The target is a bacterial thioredoxin.

Target sequence: MPTVELTKENFEQTVTGSEIVLIDFWTGWCGPCRMFGPVYEKAAERHQDIVFGKVDTEAQPELAGAFQISSIPTLMAVRDRTVLYAQPGALPPQALEELIARIRSVDMDDVHRQAATRAAERN

Starting antibody Fv: VH: QVQLVESGGGVVRPGRSLRLSCAASGFTVSDYDMNWVRQAPGKGLEWVAYIEKKSDTKYYRDSVKGRFTISRDDSKNTLYLQMNSLRTEDTAVYYCARTDDFETESKYNYYAMAVWGLGTTVTVSS VL: DIVMTQSPLSLSVTPGEPASISCRSSQSLQLSEDDSLLDWYLQKPGHSPQLLIYLASNRYSGVPDRFSGSGSGTEYTLKISRVEAEDVGVYYCMQQLEFPLTFGQGTKLEIK

Folding the sequences together gives this model.
């Protein structure tokens, strides 16, 4: 499955419509972004159950701003509408595969229980 | 067998136009990022323009933006540089260069200008 | 634009002796702890440029092992362990962190 261009128009439906979404915040003039792009595209071919989104930060400044992207590339991982990873830098292929395996292994029921517990404690 | 041959250089007056061609053999030009790099007489190398494979996204150094256009014609397997409103400071040998990708020890795809043409000379003088 | 500054601009070396060329960038070229977006090129007299080193330290195919690259951040070095007559030419560093791609001024290597 190819990567998906994300815009302010399709971002919400894309992120809410899939269990796991990765997002590459990038731009064309960025050397590290050009190196990471092929790594990301190859991972998208191997993991067709995951949405591999790309946000061109120069074309989508509102999206980049909403997530406070100050450095490119930045990779973000969202599962069940929860951000589990958001770090600047280009990952080599092995590191990206390890990240994906970690995202898949997260106990999301426990993540949501901890979030609910914190909300209850505040009240 | 992989080769790049530039042509279309010459002597012109300021304000005129030239189109440089870079004929590729041994590979398909649209499969690679391609560059124009120039070298003024007795000077160093200066990157001029870049065209991305597939997307045709183009980048230029500031001094040539709006005057120069990089393009390619897949049916002729040829890269072009259209140079309009030429100035004396555009005088140089012009090289085309193919950007190759490399797998590194960290398994990144890295990009570098590994294949260079022979160069064609452009002289802009009154 | 990222400014690349080479030193020396010219050097003359006795055959068999080492040579060292420095390249400094106006901002860090670091991609990761181990990788920097810096290439080295050689232009022999009368020839087109040729790639020597990519990603600061990786020799391009066919480049002799007497050539080595090192450095990080804003400072990079090309070393030739034993200079040979065929090494004569002008050496350029180039950054690939962002467009426009920019070269150093060049370092002319001559045999003494």
């Amino acid at each position: 499955m190819p990567t998906v261009e994300l815009t302010k128009e399709n971002f919400e439906q894309t992120v809410t419509g899939s269990e796991i979404v990765l997002i590459d915040f990038w731009t064309g003039w960025c050397g590290p972004c050009r190196m990471f792009g092929p790594v990301y595209e190859k991972a998208a071919e191997r993991h067709q159950d995951i949405v591999f989104g790309k946000v061109d930060t120069e074309a989508q400044p509102e999206l980049a701003g909403a997530f406070q992207i100050s450095s490119i590339p930045t990779l973000m991982a969202v599962r069940d509408r929860t951000v589990l990873y958001a770090q600047p830098g280009a990952l080599p292929p092995q590191a990206l595969e390890e990240l994906i395996a970690r995202i898949r292994s997260v106990d999301m029921d426990d993540v949501h229980r901890q979030a609910a517990t914190r909300a209850a404690e505040r009240n | 067998q992989v080769q790049l041959v530039e042509s279309g250089g010459g002597v012109v007056r300021p304000g005129r136009s030239l189109r440089l061609s870079c004929a590729a053999s041994g590979f398909t030009v649209s499969d690679y990022d391609m560059n124009w790099v120039r070298q003024a007489p007795g000077k160093g190398l200066e990157w001029v323009a870049y065209i991305e494979k597939k997307s045709d996204t183009k980048y230029y150094r500031d001094s040539v933006k709006g005057r120069f256009t990089i393009s390619r014609d897949d049916s002729k397997n040829t890269l072009y540089l259209q140079m309009n409103s030429l100035r004396t400071e555009d005088t140089a040998v012009y090289y085309c260069a193919r950007t190759d990708d490399f797998e590194t020890e960290s398994k990144y795809n890295y990009y570098a200008m590994a294949v260079w043409g022979l160069g064609t000379t452009v002289t802009v003088s009154s | 634009d990222i400014v690349m500054t080479q030193s020396p601009l010219s050097l003359s070396v006795t055959p068999g002796e080492p040579a060292s060329i420095s390249c400094r960038s106006s901002q860090s070229l670091q991609l990761s702890e181990d990788d920097s977006l810096l290439d080295w090129y050689l232009q022999k007299p009368g020839h087109s440029p040729q790639l020597l080193i990519y990603l600061a330290s990786n020799r391009y195919s066919g480049v002799p092992d007497r050539f080595s690259g090192s450095g990080s951040g804003t400072e990079y070095t090309l070393k030739i362990s034993r200079v040979e007559a065929e090494d004569v030419g002008v050496y350029y560093c180039m950054q690939q962190l962002e467009f426009p791609l920019t070269f150093g001024q060049g370092t002319k290597l001559e045999i003494k």

Nothing here is measured in the laboratory: the structures and the effect of each change are all computed predictions.

## Round 1: light p.Gln96Asp

For light p.Gln96Asp (each chain is numbered sequentially), the predicted call is worse. The change replaces a neutral amide in CDR-L3 with a shorter, negatively charged side chain. Neither version can be placed reliably on the target, so contacts cannot explain the difference. The starting design remains the parent sequence, the best so far and the basis for the next change.

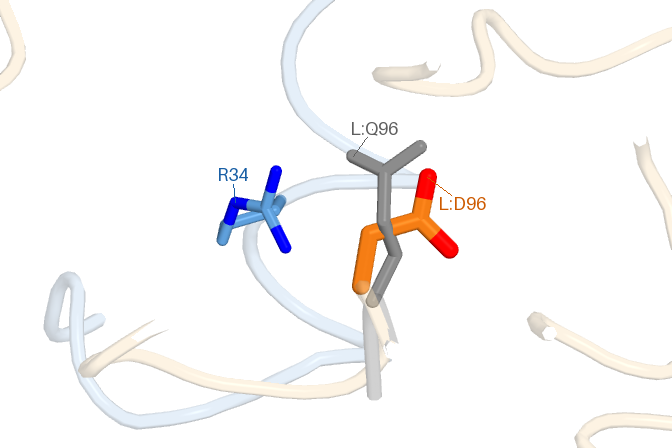
Light p.Gln96Asp is shown with target Arg34, the parent overlaid on the variant's pose, with the old side chain gray, the new one orange and the target blue. Here and below, any dashes link polar atoms that lie close in one sampled model; some don't hold up in repeat predictions, and the text doesn't count them.

## Round 2: heavy p.Tyr108Asp

Heavy p.Tyr108Asp seems to hurt predicted binding. A large aromatic residue in CDR-H3 gives way to a small acid. The loss of nonpolar surface may be responsible, but the binding geometry is uncertain both before and after, and the change is dropped.

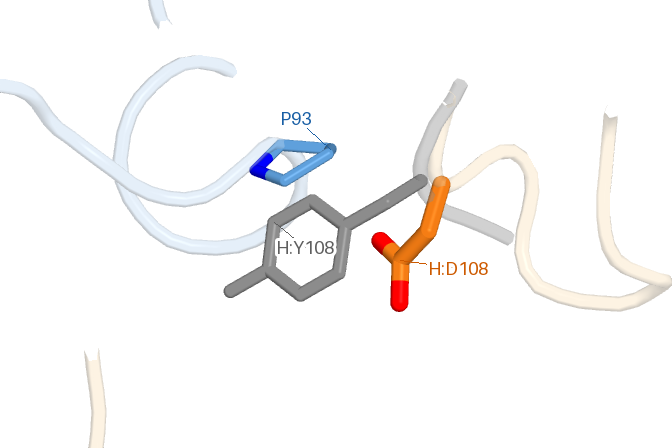
Heavy p.Tyr108Asp is shown with target Pro93, the parent overlaid on the variant's pose.

## Round 3: light p.Leu37Ile

Given light p.Leu37Ile, the antibody is expected to bind the target about as before. This CDR-L1 change preserves size and hydrophobicity while moving the branch point of the side chain. Neither complex is defined well enough to assign contacts, and the parent sequence keeps its leucine.

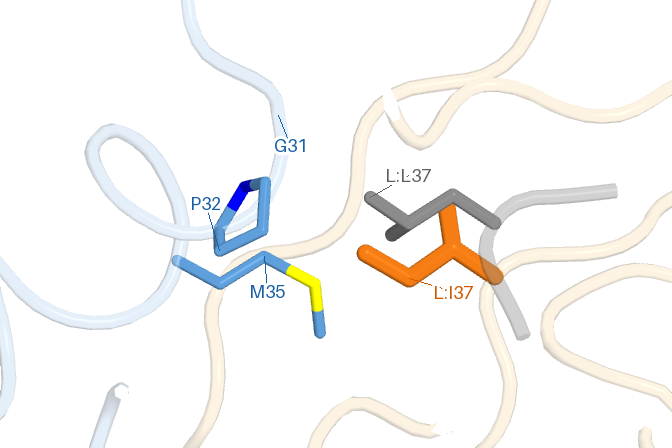
Light p.Leu37Ile is shown with target Gly31, Pro32 and Met35.

## Round 4: heavy p.Tyr108Phe

Our modelling suggests that heavy p.Tyr108Phe greatly enhances recognition of the target. The antibody, previously without a dependable placement, now settles into a defined one, with heavy Phe108 lying against target Met35, Val39, Ala90, Leu91 and Pro92. These residues form a nonpolar patch where a helix meets a loop.

Phenylalanine differs from tyrosine only in lacking the hydroxyl group. A reasonable inference is that the patch accommodates a ring but penalizes the burial of a polar group, which would also account for the poor result with aspartate. This variant becomes the parent sequence.

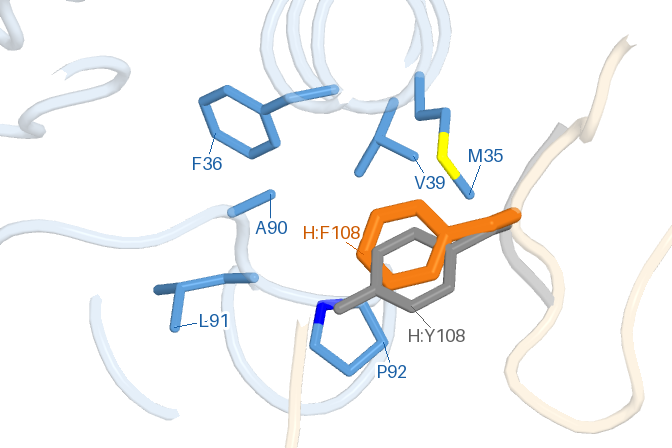
Heavy p.Tyr108Phe is shown with target Met35, Phe36, Val39, Ala90, Leu91 and Pro92.

## Round 5: heavy p.Lys107Ile

Bearing heavy p.Lys107Ile, the antibody is predicted to bind far less strongly. Heavy Lys107 rests against target Pro93, whereas the variant has no reliable placement. Isoleucine branches close to the backbone and may restrict the shape of CDR-H3 immediately beside heavy Phe108. The change is not kept.

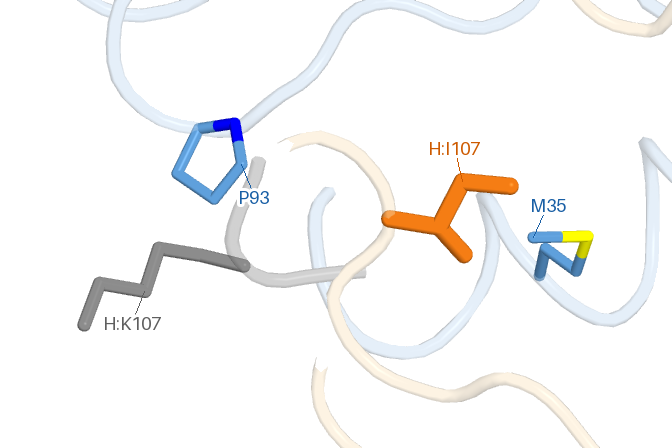
Heavy p.Lys107Ile is shown with target Met35 and Pro93, the variant overlaid on the parent's pose.

## Round 6: heavy p.Ser106Gly

For heavy p.Ser106Gly, the computed call is far worse. Heavy Ser106 only grazes target Pro92 and Pro93, yet removing its side chain leaves the whole complex uncertain. Such slight contacts do not explain so large a loss, and the serine may instead help to shape CDR-H3. The parent sequence stands.

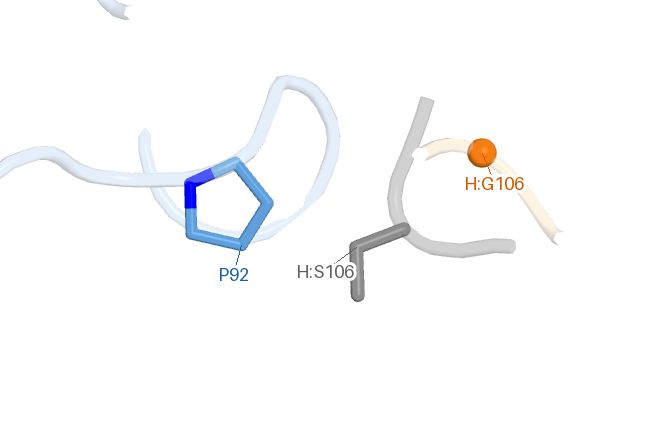
Heavy p.Ser106Gly is shown with target Pro92, the variant overlaid on the parent's pose.

## Round 7: light p.Gln96Ser

Light p.Gln96Ser appears to hurt modelled binding severely. The glutamine makes only marginal contact with target Gly31 and Arg34, and the serine variant cannot be positioned with confidence. Since aspartate also fares poorly here, the longer amide side chain may support the structure of CDR-L3. Glutamine is retained.

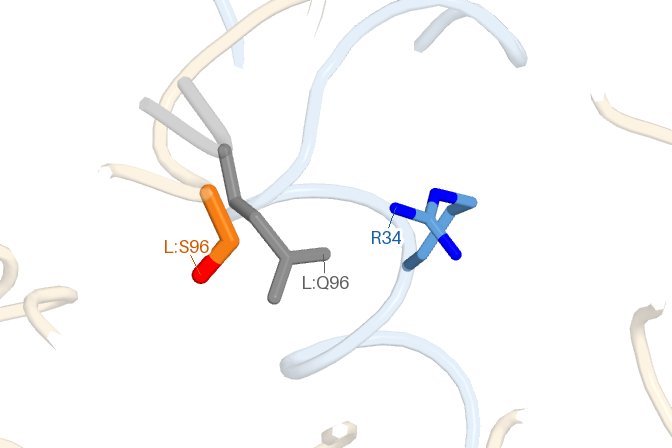
Light p.Gln96Ser is shown with target Arg34.

## Round 8: heavy p.Ser106Ile

If the antibody is given heavy p.Ser106Ile, it is expected to bind much worse. The serine's faint contact with target Pro92 and Pro93 gives way to an unresolved binding geometry. A hydrophobic side chain could in principle suit these prolines, but isoleucine may disturb a loop shape that depends on a small polar residue. The change is discarded.

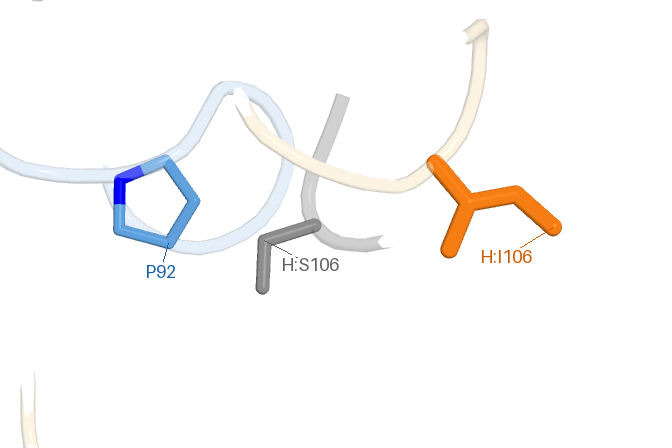
Heavy p.Ser106Ile is shown with target Pro92, the variant overlaid on the parent's pose.

## Round 9: light p.Leu31Ile + light p.Leu97Asp

Our modelling suggests that light p.Leu31Ile + light p.Leu97Asp leaves recognition essentially unaffected. In CDR-L1, isoleucine meets target Pro32 and Met35 as leucine does. In CDR-L3, aspartate gives up the leucine's contact with target Pro32 but keeps the hydrogen bond to target Gly31, which joins the two backbones and needs no side-chain atom.

Elsewhere, light Leu37 gains contact with target Gly31, while heavy Tyr111 loses contact with target Met35. These shifts may offset one another, although neither change is tested alone. Neither is carried forward.

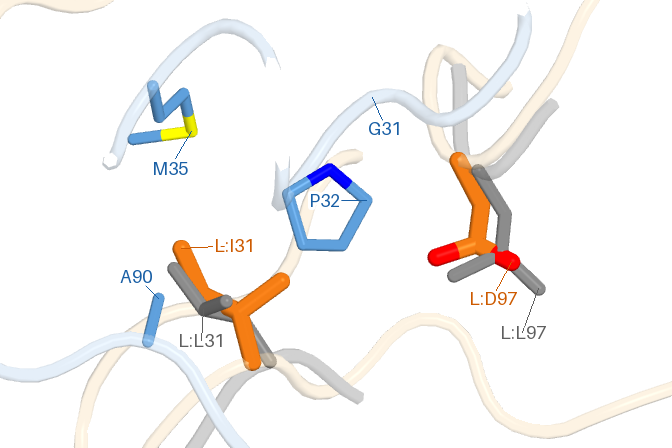
Light p.Leu31Ile + light p.Leu97Asp is shown with target Gly31, Pro32, Met35 and Ala90.

## Round 10: light p.Glu98Asp

Carrying light p.Glu98Asp, the antibody is predicted to bind less strongly. Both acids sit against target Trp29 from CDR-L3, so the contacts offer no clear explanation. With charge conserved, the extra methylene of glutamate may simply fit the indole ring better. The parent sequence keeps glutamate.

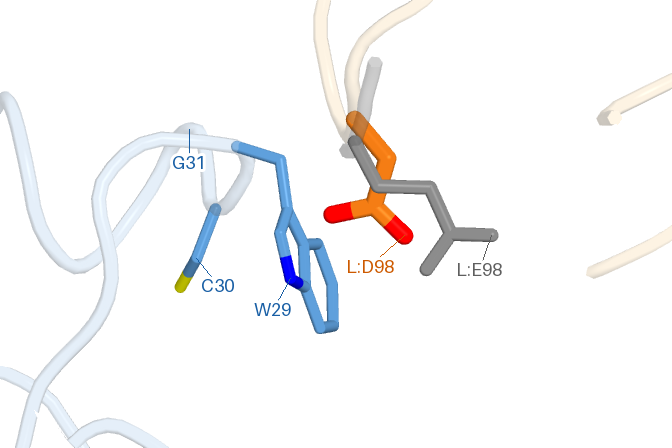
Light p.Glu98Asp is shown with target Trp29, Cys30 and Gly31.

## Round 11: heavy p.Ser106Trp

For heavy p.Ser106Trp, the predicted call is far worse. With a bulky indole in place of the serine that skims target Pro92 and Pro93, the antibody again lacks a trustworthy placement. Glycine, isoleucine and tryptophan all cause large losses, suggesting that the loop needs serine's particular combination of small size and polarity. Serine stays.

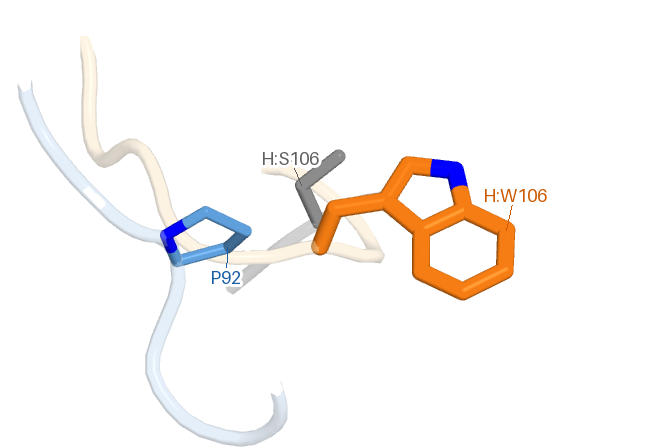
Heavy p.Ser106Trp is shown with target Pro92, the variant overlaid on the parent's pose.

## Round 12: heavy p.Asn109Ile

Heavy p.Asn109Ile seems to help predicted binding. The CDR-H3 asparagine brushes target Met35 and Pro38, while isoleucine brushes only the methionine, so added contact does not account for the gain. A nonpolar residue may be easier to accommodate beside the hydrophobic patch, or may steady the loop around heavy Phe108. The change enters the parent sequence.

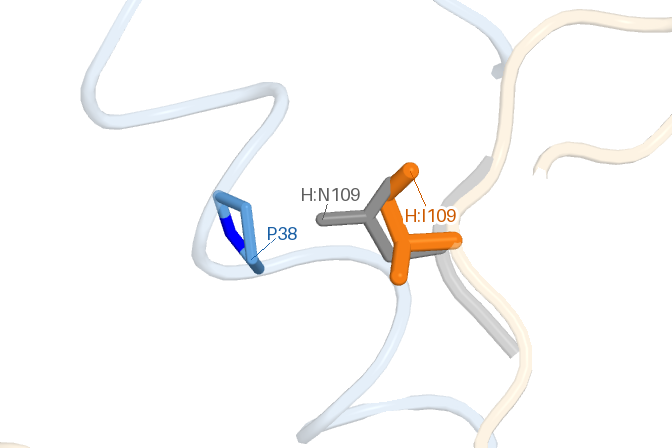
Heavy p.Asn109Ile is shown with target Pro38.

## Round 13: heavy p.Phe108Ile + light p.Phe99Val

Given heavy p.Phe108Ile + light p.Phe99Val, the antibody is expected to bind far worse. Heavy Ile108 reaches only target Pro92, giving up the ring's contacts with target Met35, Val39, Ala90 and Leu91. In CDR-L3, light Val99 still meets target Trp29, but lacks the phenylalanine's main-chain hydrogen bond to that residue and its contact with target Arg34.

The surrounding interface also shifts. Heavy Asp33 gains a salt bridge to target Arg34, and heavy Tyr50 and Tyr59 come against target Trp29. Meanwhile, heavy Tyr59 loses its hydrogen bond to the backbone of target Gly28, and contact is lost between heavy Ser106 and target Pro92 and between light Glu98 and target Trp29. The smaller aliphatic residues probably cannot cover the surface spanned by the rings, though the penalty cannot be apportioned between the changes. Both are dropped.

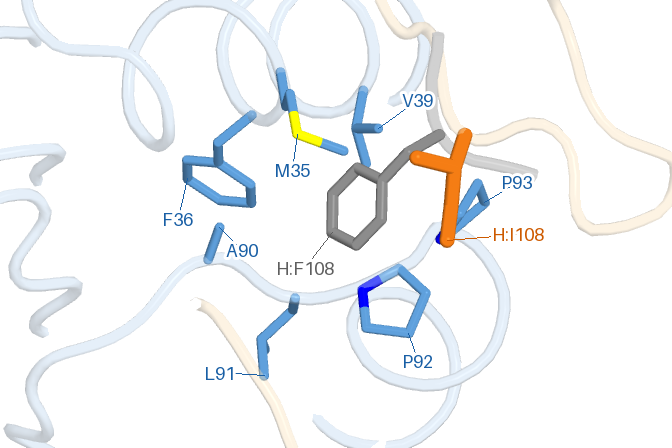
Heavy p.Phe108Ile is shown with target Met35, Phe36, Val39, Ala90, Leu91, Pro92 and Pro93.

## Round 14: heavy p.Lys107Gly + light p.Leu97Trp

Our modelling suggests that heavy p.Lys107Gly + light p.Leu97Trp enhances recognition. Where the lysine rests on target Pro93, heavy Gly107 only grazes target Val39 and Pro93. Light Trp97 preserves both the backbone hydrogen bond to target Gly31 and the contact with target Pro32.

The new interactions arise elsewhere: heavy Asp33 and Glu52 form salt bridges with the positively charged target Arg34, and heavy Tyr50 lies against it, while heavy Ser106 loses contact with target Pro92. Glycine's flexibility, tryptophan's broader surface or both may let the antibody seat more favorably around the arginine. Their contributions are not separated, and both enter the parent sequence.

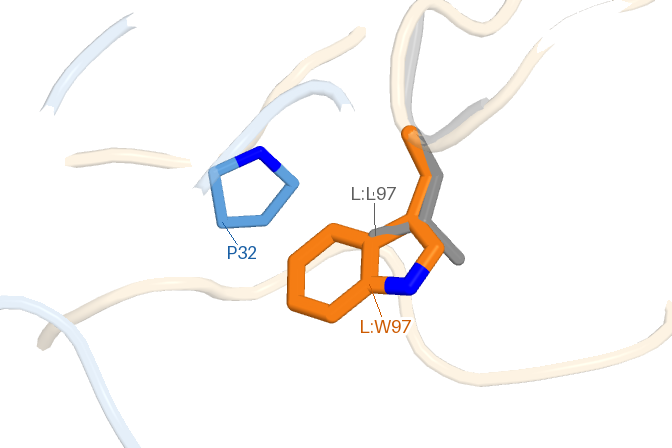
Light p.Leu97Trp is shown with target Pro32.

## Round 15: heavy p.Thr99Glu

Bearing heavy p.Thr99Glu, the antibody is predicted to bind with about unchanged strength. The CDR-H3 threonine has no persistent target contact, whereas glutamate forms a salt bridge with target Arg34. Heavy Tyr59 also gains a hydrogen bond to the backbone of target Trp29.

However, target Arg34 loses its salt bridge with heavy Glu52 and its hydrogen bond with heavy Tyr50, and heavy Phe108 loses contact with target Phe36. The arginine appears to exchange partners without net benefit, and the change is not adopted.

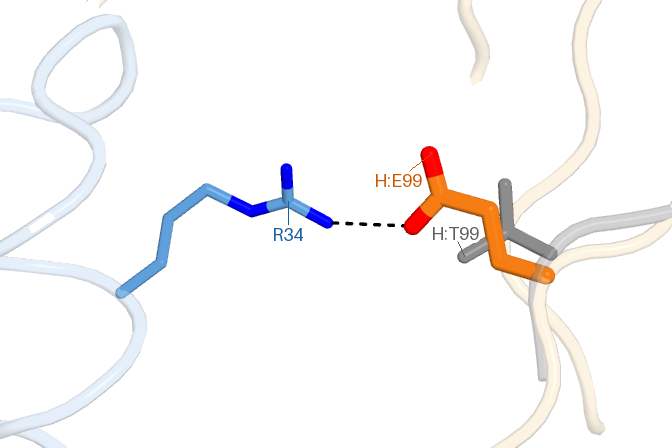
Heavy p.Thr99Glu is shown with target Arg34.

## The resulting design and the target's preferences

The best design carries heavy p.Lys107Gly + heavy p.Tyr108Phe + heavy p.Asn109Ile + light p.Leu97Trp. It is predicted to bind far better than the starting antibody, with a confidently modelled interface.

Final sequence: VH: QVQLVESGGGVVRPGRSLRLSCAASGFTVSDYDMNWVRQAPGKGLEWVAYIEKKSDTKYYRDSVKGRFTISRDDSKNTLYLQMNSLRTEDTAVYYCARTDDFETESGFIYYAMAVWGLGTTVTVSS VL: DIVMTQSPLSLSVTPGEPASISCRSSQSLQLSEDDSLLDWYLQKPGHSPQLLIYLASNRYSGVPDRFSGSGSGTEYTLKISRVEAEDVGVYYCMQQWEFPLTFGQGTKLEIK

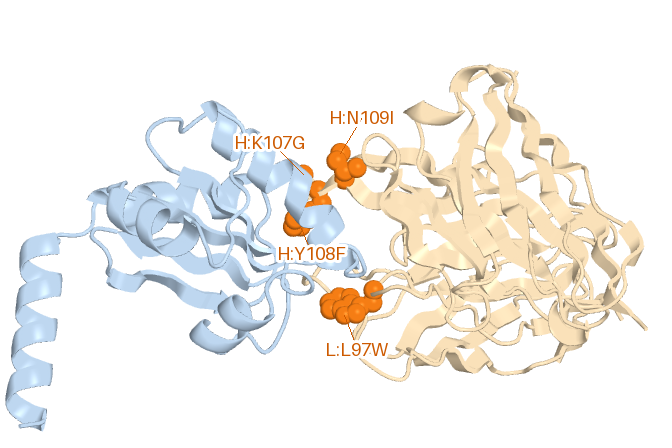
The final complex is shown with the target pale blue, the antibody pale orange and the side chains that differ from the start as orange spheres.

Above all, the predictions favor a nonpolar aromatic ring at heavy position 108, covering target Met35, Phe36, Val39 and Ala90 to Pro92. Around it they favor heavy Ser106 and Ile109, together with heavy Gly107 when paired with light Trp97. Heavy Tyr110 and Tyr111 and light Leu31 and Leu37 supply further aromatic and aliphatic surface around target Met35.

Along target Trp29 to Pro32, the favored design uses backbone hydrogen bonds from light Trp97 and Phe99, with light Glu98 and Phe99 lying against target Trp29. It meets target Arg34 with two acids, heavy Asp33 and Glu52, supported by heavy Tyr50 and Tyr111. A further acid at heavy position 99 brings no predicted gain.

The predictions argue against tyrosine or aspartate at heavy position 108, isoleucine at heavy position 107, shortening light Glu98, and exchanging heavy Phe108 and light Phe99 together for smaller branched residues. They also favor leaving heavy Ser106 and light Gln96 intact: although both make little contact with the target, every replacement tried weakens predicted binding.